Side-chain edits in a minibinder against a RusA family endodeoxyribonuclease

The target is a RusA family crossover junction endodeoxyribonuclease.

Target sequence: MTTPQNKTIAFTVPGEPTAKGRARSTKSGRHYTPDKTARYENLVKIIASQAMSDAFPFTVSGVDEFSHKNDIERLFTGAVILTFRAFFSVPESWSAKKKKSCLLGEIYPTKKPDIDNIEKALLDGMNGVVWRDDVQVVDVIKSKRFGSPARVEVEVTAL

Starting binder sequence: MSKGKPTKEDILEAVEEAIETIEKITKILYSAAKEFEKIMKKVKKAGESAKKAYKVAREGKSEVVKVIGELFDYLQALDKIEDKLQ

The two are predicted to dock like this:
Amino acid sequence: MTTPQNKTIAFTVPGEPTAKGRARSTKSGRHYTPDKTARYENLVKIIASQAMSDAFPFTVSGVDEFSHKNDIERLFTGAVILTFRAFFSVPESWSAKKKKSCLLGEIYPTKKPDIDNIEKALLDGMNGVVWRDDVQVVDVIKSKRFGSPARVEVEVTAL
Amino acid sequence: MSKGKPTKEDILEAVEEAIETIEKITKILYSAAKEFEKIMKKVKKAGESAKKAYKVAREGKSEVVKVIGELFDYLQALDKIEDKLQ
Repeated sequence: MTTPQNKTIAFTVPGEPTAKGRARSTKSGRHYTPDKTARYENLVKIIASQAMSDAFPFTVSGVDEFSHKNDIERLFTGAVILTFRAFFSVPESWSAKKKKSCLLGEIYPTKKPDIDNIEKALLDGMNGVVWRDDVQVVDVIKSKRFGSPARVEVEVTAL
Repeated sequence: MSKGKPTKEDILEAVEEAIETIEKITKILYSAAKEFEKIMKKVKKAGESAKKAYKVAREGKSEVVKVIGELFDYLQALDKIEDKLQ
């Protein structure tokens, strides 16, 4: 039984890249709850879970490549490369000329969240879903850009 | 007695209620996706006759995940409006 070489999964997390490392966001004395902080990680988790299910479908016989693992969770078990590209929306208030420059890649998003906080949200969301532990991630290739729509494109490649 | 335009406070209240409603719906959808995942795991052991059920459950989970993603976009938009009004 041979292990597939360089298997790659890919998925897109919709919405503005976020890590919700901000202190508080309140209305009229309402205390901000961790739910806003966790929303993005939960979205990453469920989308990544779907991508793994699509890449490693269940086989009927149960004796094939997956039946010997009592756990039907299909995880990469070796070293992986994480690649992501975070696309931020262009502010609507900016001039048409400036918006065009942003989408052409001539102007870069130099705003929160920091790229390492986006990375942390992705790693936390994929733990136990794509891999058992993010210690398995040996390379990270990452970028922040303006783009439409706002999203984070993610690829994970098994070595 | 007629109110013409909503106040800033009226708008903020409506936005907060919409956020709360969408979060409640999202929790239900996450639970549904988890139930489909459970079905997928259980039918793995049932052999050939369960292949159709597995496919249906997988497709159901996929559709729920898609809707969760769409609702996330709405939550982010509402968060921005809420932040501007505070």

All structures and effects on binding described here come from computation, and none has been measured by experiment.

1. The edit D73L replaces an aspartate in the binder's second helix that hydrogen bonds to the backbone of target G15. With D73L, predicted binding improves, and the edit is carried forward. The leucine rests against target P14, while binder R58 loses its salt bridge to target D54 and binder F72 loses contact with target G15. A nonpolar side chain against the proline ring probably suits this site better than a carboxylate, which is costly to strip of water.

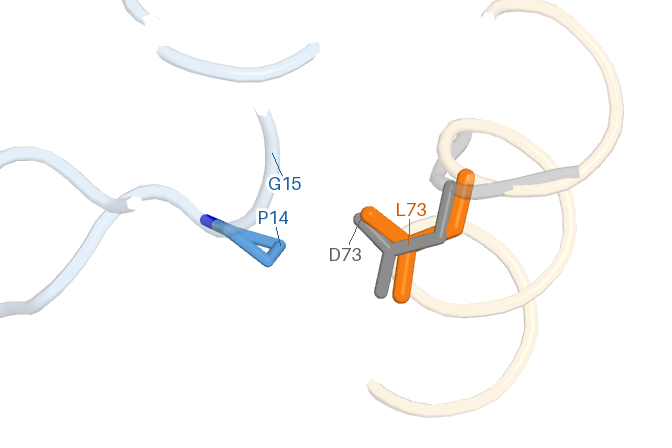
Binder edit D73L beside target P14 and G15, with the old side chain in gray, the new one in orange and target residues in blue. In every panel, a dashed line is a polar contact in that particular model; the text goes by what most predictions agree on, which may be fewer bonds.

2. Binder S62, in the second helix, only grazes target Q50, and S62E gives it a longer, charged side chain. Note on S62E: predicted binding stays put relative to the best design so far, so serine is retained. The glutamate lies more fully against Q50, and the salt bridge from binder R58 to target D54 returns, but these additions appear to bring no net benefit.

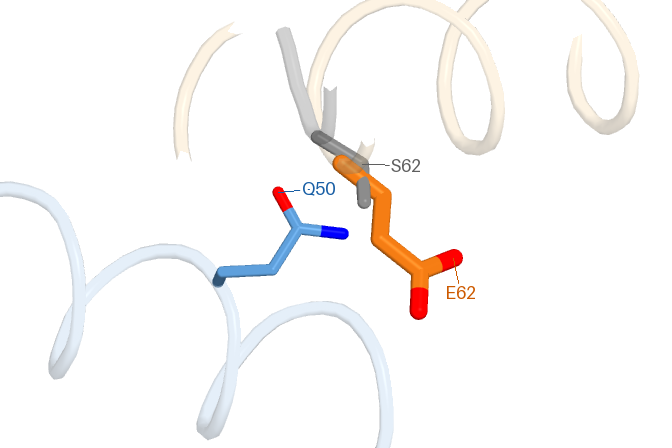
Binder edit S62E, shown with target Q50.

3. Q76F replaces a second-helix glutamine that lies against target G15 and E16 and hydrogen bonds to the E16 backbone and to target T18. In terms of predicted binding, Q76F is a step backward from the best design so far, and it is dropped. The variant cannot be placed reliably on the target, so its contacts are unknown. Phenylalanine lacks the amide that makes glutamine's hydrogen bonds, which plausibly accounts for the decline.

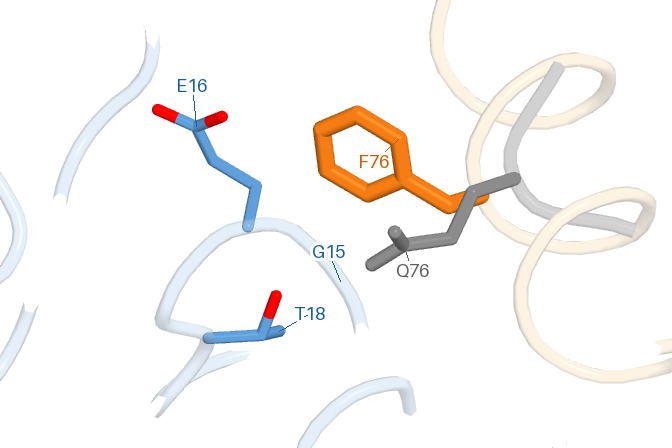
Binder edit Q76F, shown with target G15, E16 and T18.

4. Near the end of the second helix, D83E lengthens an aspartate that makes only glancing contact with target K36. The D83E variant's predicted engagement with the target remains steady, and the edit is not kept. The glutamate reaches far enough to form a salt bridge with K36. Such a pair may gain little when water competes for both charges and flexible side chains must be held still.

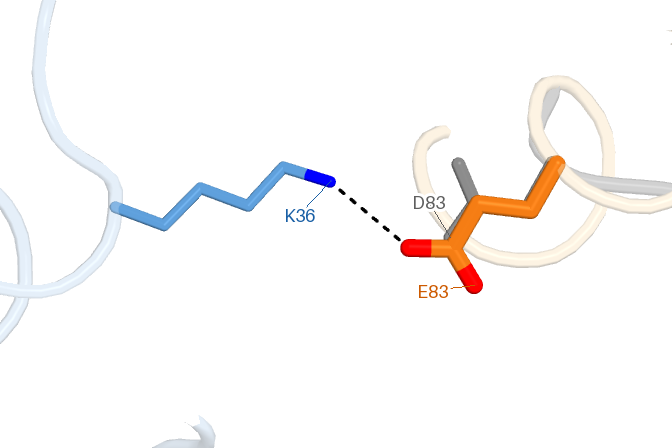
Binder edit D83E, shown with target K36.

5. Binder Y54, early in the second helix, rests on target P57 and F58, and Y54I exchanges its ring for a branched aliphatic group. With Y54I, computed binding weakens, so tyrosine stays. The isoleucine contacts F58 but not P57, and binder M40 now meets F58 too. The broad aromatic ring probably covers this target loop better than the aliphatic side chains do.

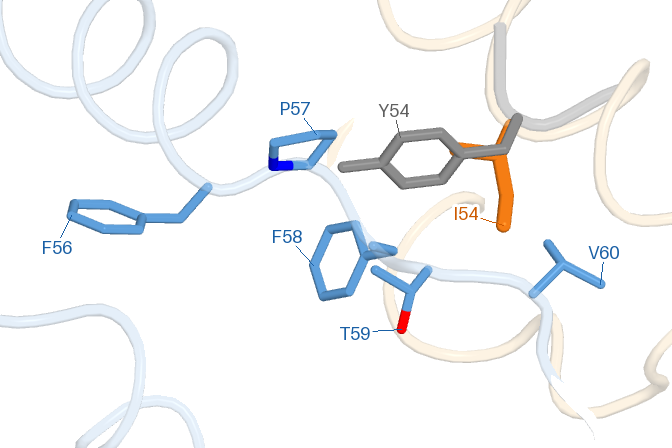
Binder edit Y54I, shown with target F56, P57, F58, T59 and V60.

6. K44E reverses the charge of a first-helix lysine that lies against target D71. Note on K44E: predicted binding goes up, and the edit joins D73L in the best design so far. The glutamate contacts target F58 and forms a salt bridge with target R74. Because the lysine sits close to that same arginine in the starting design, a likely explanation is that attraction replaces repulsion.

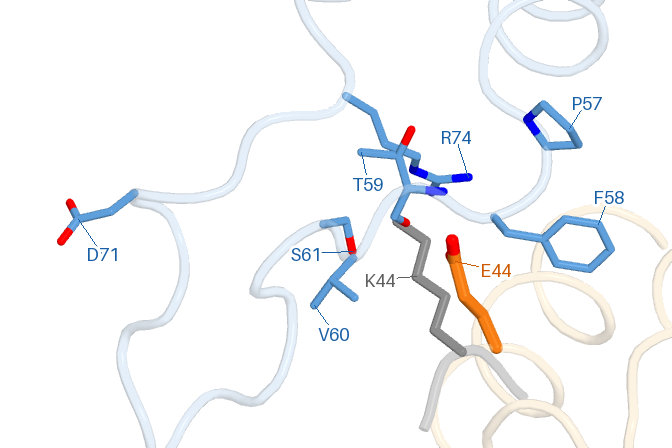
Binder edit K44E, shown with target residues including F58, D71 and R74.

7. V43A trims the neighboring valine in the first helix, which has no consistent contact with the target. In terms of predicted binding, V43A is a large improvement over the best design so far, and it is carried forward. The alanine only brushes target F58. Elsewhere, binder E37 gains a hydrogen bond to target S49, while binder R58 and S62 lose contact with target S53 and Q50, respectively. These contacts do not explain so large an effect, although the smaller side chain may let the helices settle differently against the target.

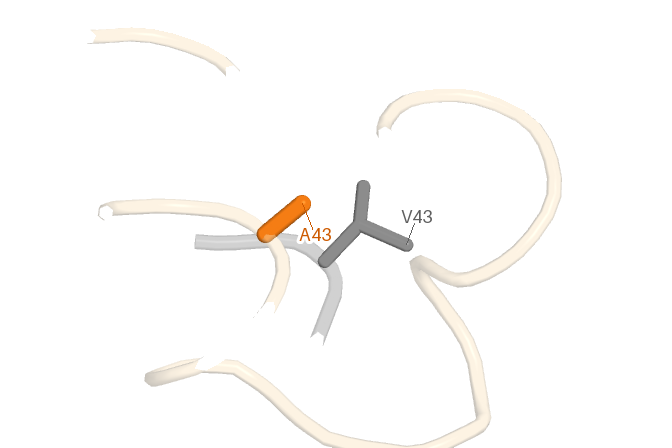
Binder edit V43A, with no target residue near enough to be drawn.

8. Binder E23, in the first helix, forms a salt bridge with target R39, and E23D shortens it while preserving its charge. The E23D variant's engagement with the target is expected to remain steady, so glutamate is retained. The aspartate still pairs with R39, although binder E16 loses its hydrogen bond to target S28. Either acid seems long enough to reach the flexible arginine.

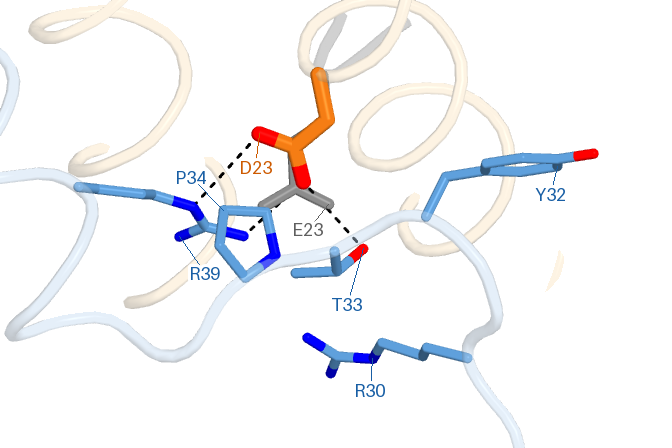
Binder edit E23D, shown with target R30, Y32, T33, P34 and R39.

9. I68N puts a polar amide in place of a second-helix isoleucine that lightly touches target L43. With I68N, modelled binding weakens, and the edit is dropped. The asparagine contacts target I46, and binder K61 gains a hydrogen bond to the backbone of target S49, but binder Y30 loses its hydrogen bonds to the backbone of target N42 and L43. A polar group is probably ill suited to this hydrophobic patch and may also unsettle Y30.

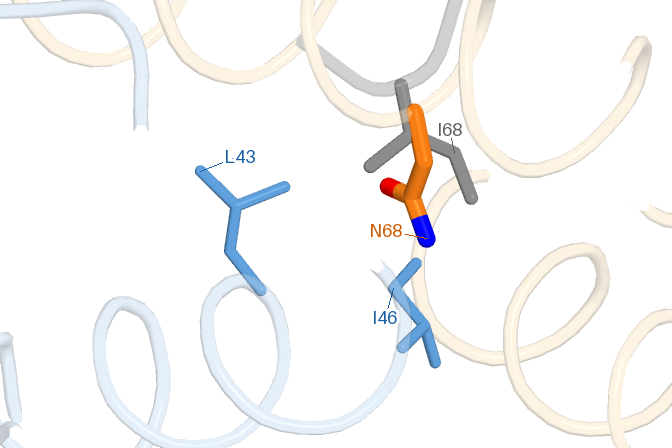
Binder edit I68N, shown with target L43 and I46.

10. Binder K51, near the start of the second helix, leans on target F58, and K51L makes it nonpolar. Note on K51L: computed binding stays put, and lysine is retained. The leucine also lies against F58, binder Y54 gains a hydrogen bond to the F58 backbone, and the bond from binder E16 to target S28 is lost. The hydrocarbon stem of lysine may already supply what leucine offers here.

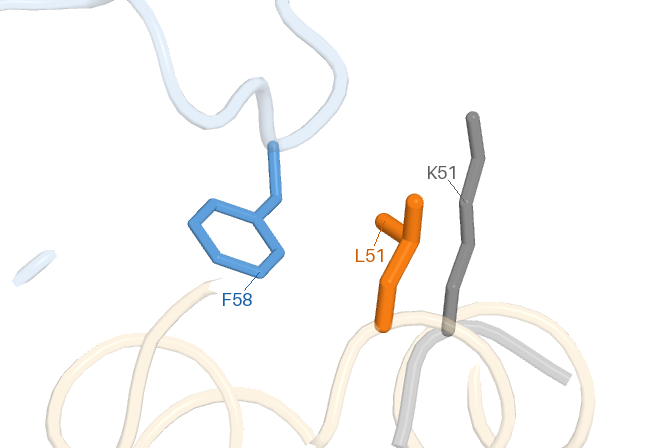
Binder edit K51L, shown with target F58.

11. D83E is now made in the design that also carries K44E and V43A, where binder D83 still just reaches target K36. In terms of predicted binding, D83E is neither a gain nor a loss relative to the best design so far, and it is not kept. This time the glutamate finds no lasting partner, and binder E16 loses its bond to target S28. Since the edit is neutral with or without a salt bridge, this position probably contributes little.

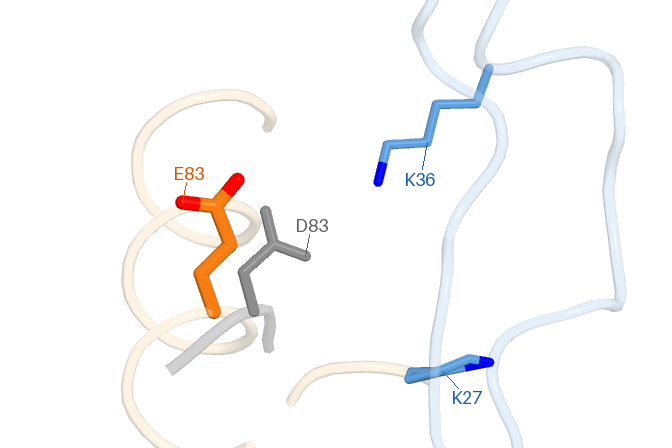
Binder edit D83E, shown with target K27 and K36.

12. L75Y introduces a ring and a hydroxyl in the second helix, where leucine lies against target R39. The L75Y variant's modelled engagement with the target remains steady, so leucine stays. The tyrosine keeps that contact and adds a hydrogen bond to R39, and binder R58 regains contact with target S53. However, binder D79 loses its salt bridge to R39 and its contact with target K36, and binder E16 lets go of target S28. The gains and losses plausibly cancel.

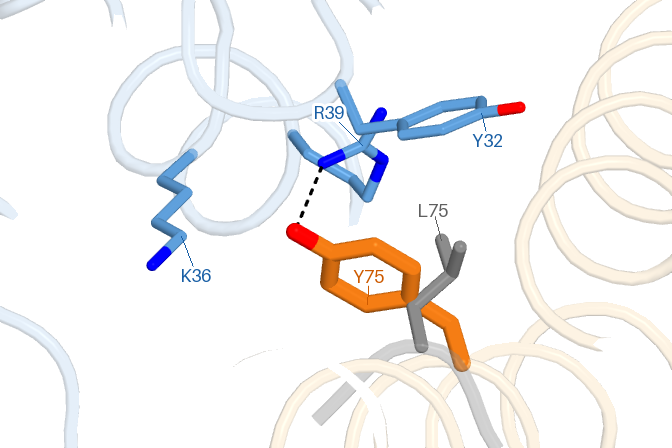
Binder edit L75Y, shown with target Y32, K36 and R39.

13. Binder E82, late in the second helix, has no stable target contact in the best design so far, and E82W replaces it with a bulky aromatic residue. With E82W, predicted binding holds steady, and the edit is set aside. The tryptophan merely skims target H31, probably burying too little surface to matter.

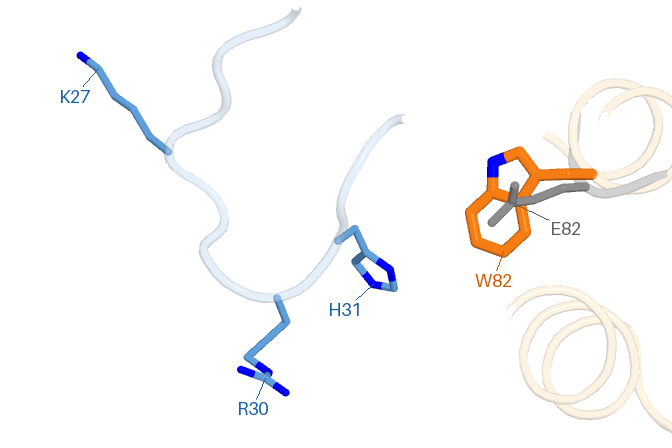
Binder edit E82W, shown with target K27, R30 and H31.

14. G69A adds a methyl group to a second-helix glycine in faint contact with target P14 and L43. Note on G69A: predicted binding stays put, and glycine is retained. The alanine touches the same residues just as lightly, which suggests that there is room for a methyl group but little to gain from it.

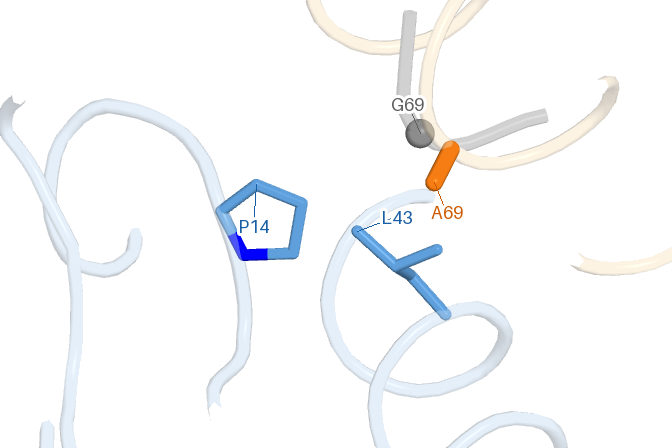
Binder edit G69A, shown with target P14 and L43.

15. Y54I is now made with K44E and V43A present, a setting in which the binder's tyrosine rests on target F58. In terms of computed binding, Y54I is a step backward from the best design so far, and it is dropped. The isoleucine contacts target F58 and T59, and binder M40 and K41 also meet F58. Meanwhile, binder K51 leaves F58, and binder E37 and E16 lose their hydrogen bonds to target S49 and S28, respectively. A decline in both settings suggests that the added contacts cannot replace the fit of the tyrosine.

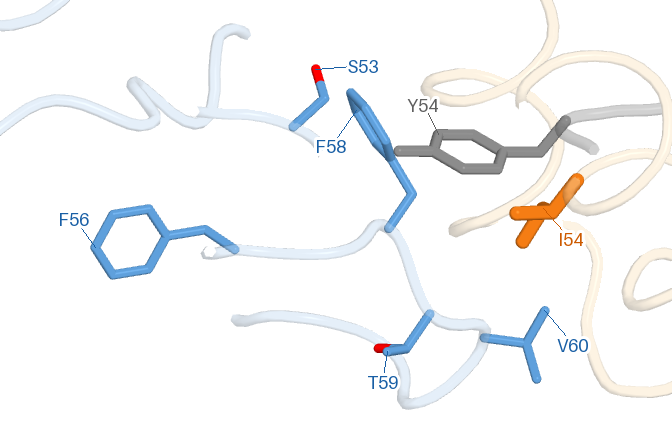
Binder edit Y54I, shown with target S53, F56, F58, T59 and V60.

16. G69F places a large ring at the second-helix glycine that grazes target P14 and L43. The G69F variant's engagement with the target is predicted to fade, so glycine stays. The phenylalanine presses against P14, as binder F72 now does, so the contacts alone do not explain the decline. Given that alanine is tolerated, the ring may be too bulky for a place where the helix approaches the target closely.

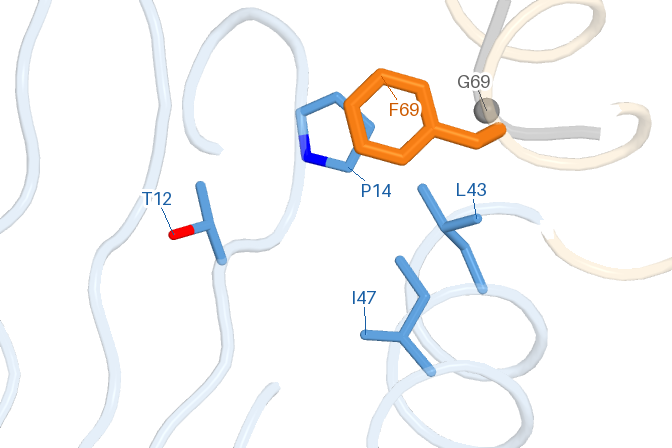
Binder edit G69F, shown with target T12, P14, L43 and I47.

The best design overall carries V43A, K44E and D73L. Its predicted binding is far better than that of the starting design, and its interface is modelled with confidence.

Final binder sequence: MSKGKPTKEDILEAVEEAIETIEKITKILYSAAKEFEKIMKKAEKAGESAKKAYKVAREGKSEVVKVIGELFLYLQALDKIEDKLQ

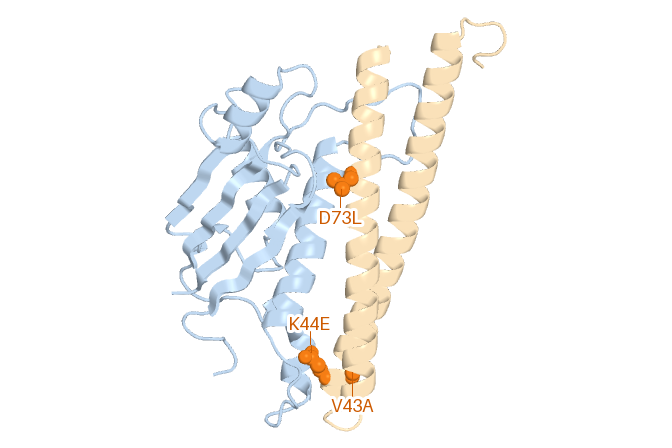
The whole final complex, with the target in pale blue, the binder in pale orange and the side chains that differ from the start as orange spheres.

The predictions favor a binder that meets the target loop from P14 to T18 with a nonpolar leucine at position 73 and a hydrogen-bonding glutamine at 76. Around target F58 and R74, they favor tyrosine at binder position 54, an acid at 44 and a small alanine at 43. The alanine gives the largest predicted gain despite making little contact itself.

Along the target helix from R39 to I47, the modelled interface rests on binder Y30, V65 and F72, although no variant tests them directly, and isoleucine is preferred to asparagine at binder position 68. Acids at binder positions 23 and 79 pair with target R39, and either glutamate or aspartate serves at 23.

The predictions argue against phenylalanine at binder position 69 or 76, a polar amide at 68, isoleucine at 54 and lysine at 44. The edits tried at 51, 62, 75, 82 and 83 leave predicted binding about the same, even where they add a salt bridge or hydrogen bond. What the predictions favor is a side chain whose size, charge and polarity suit its part of the target.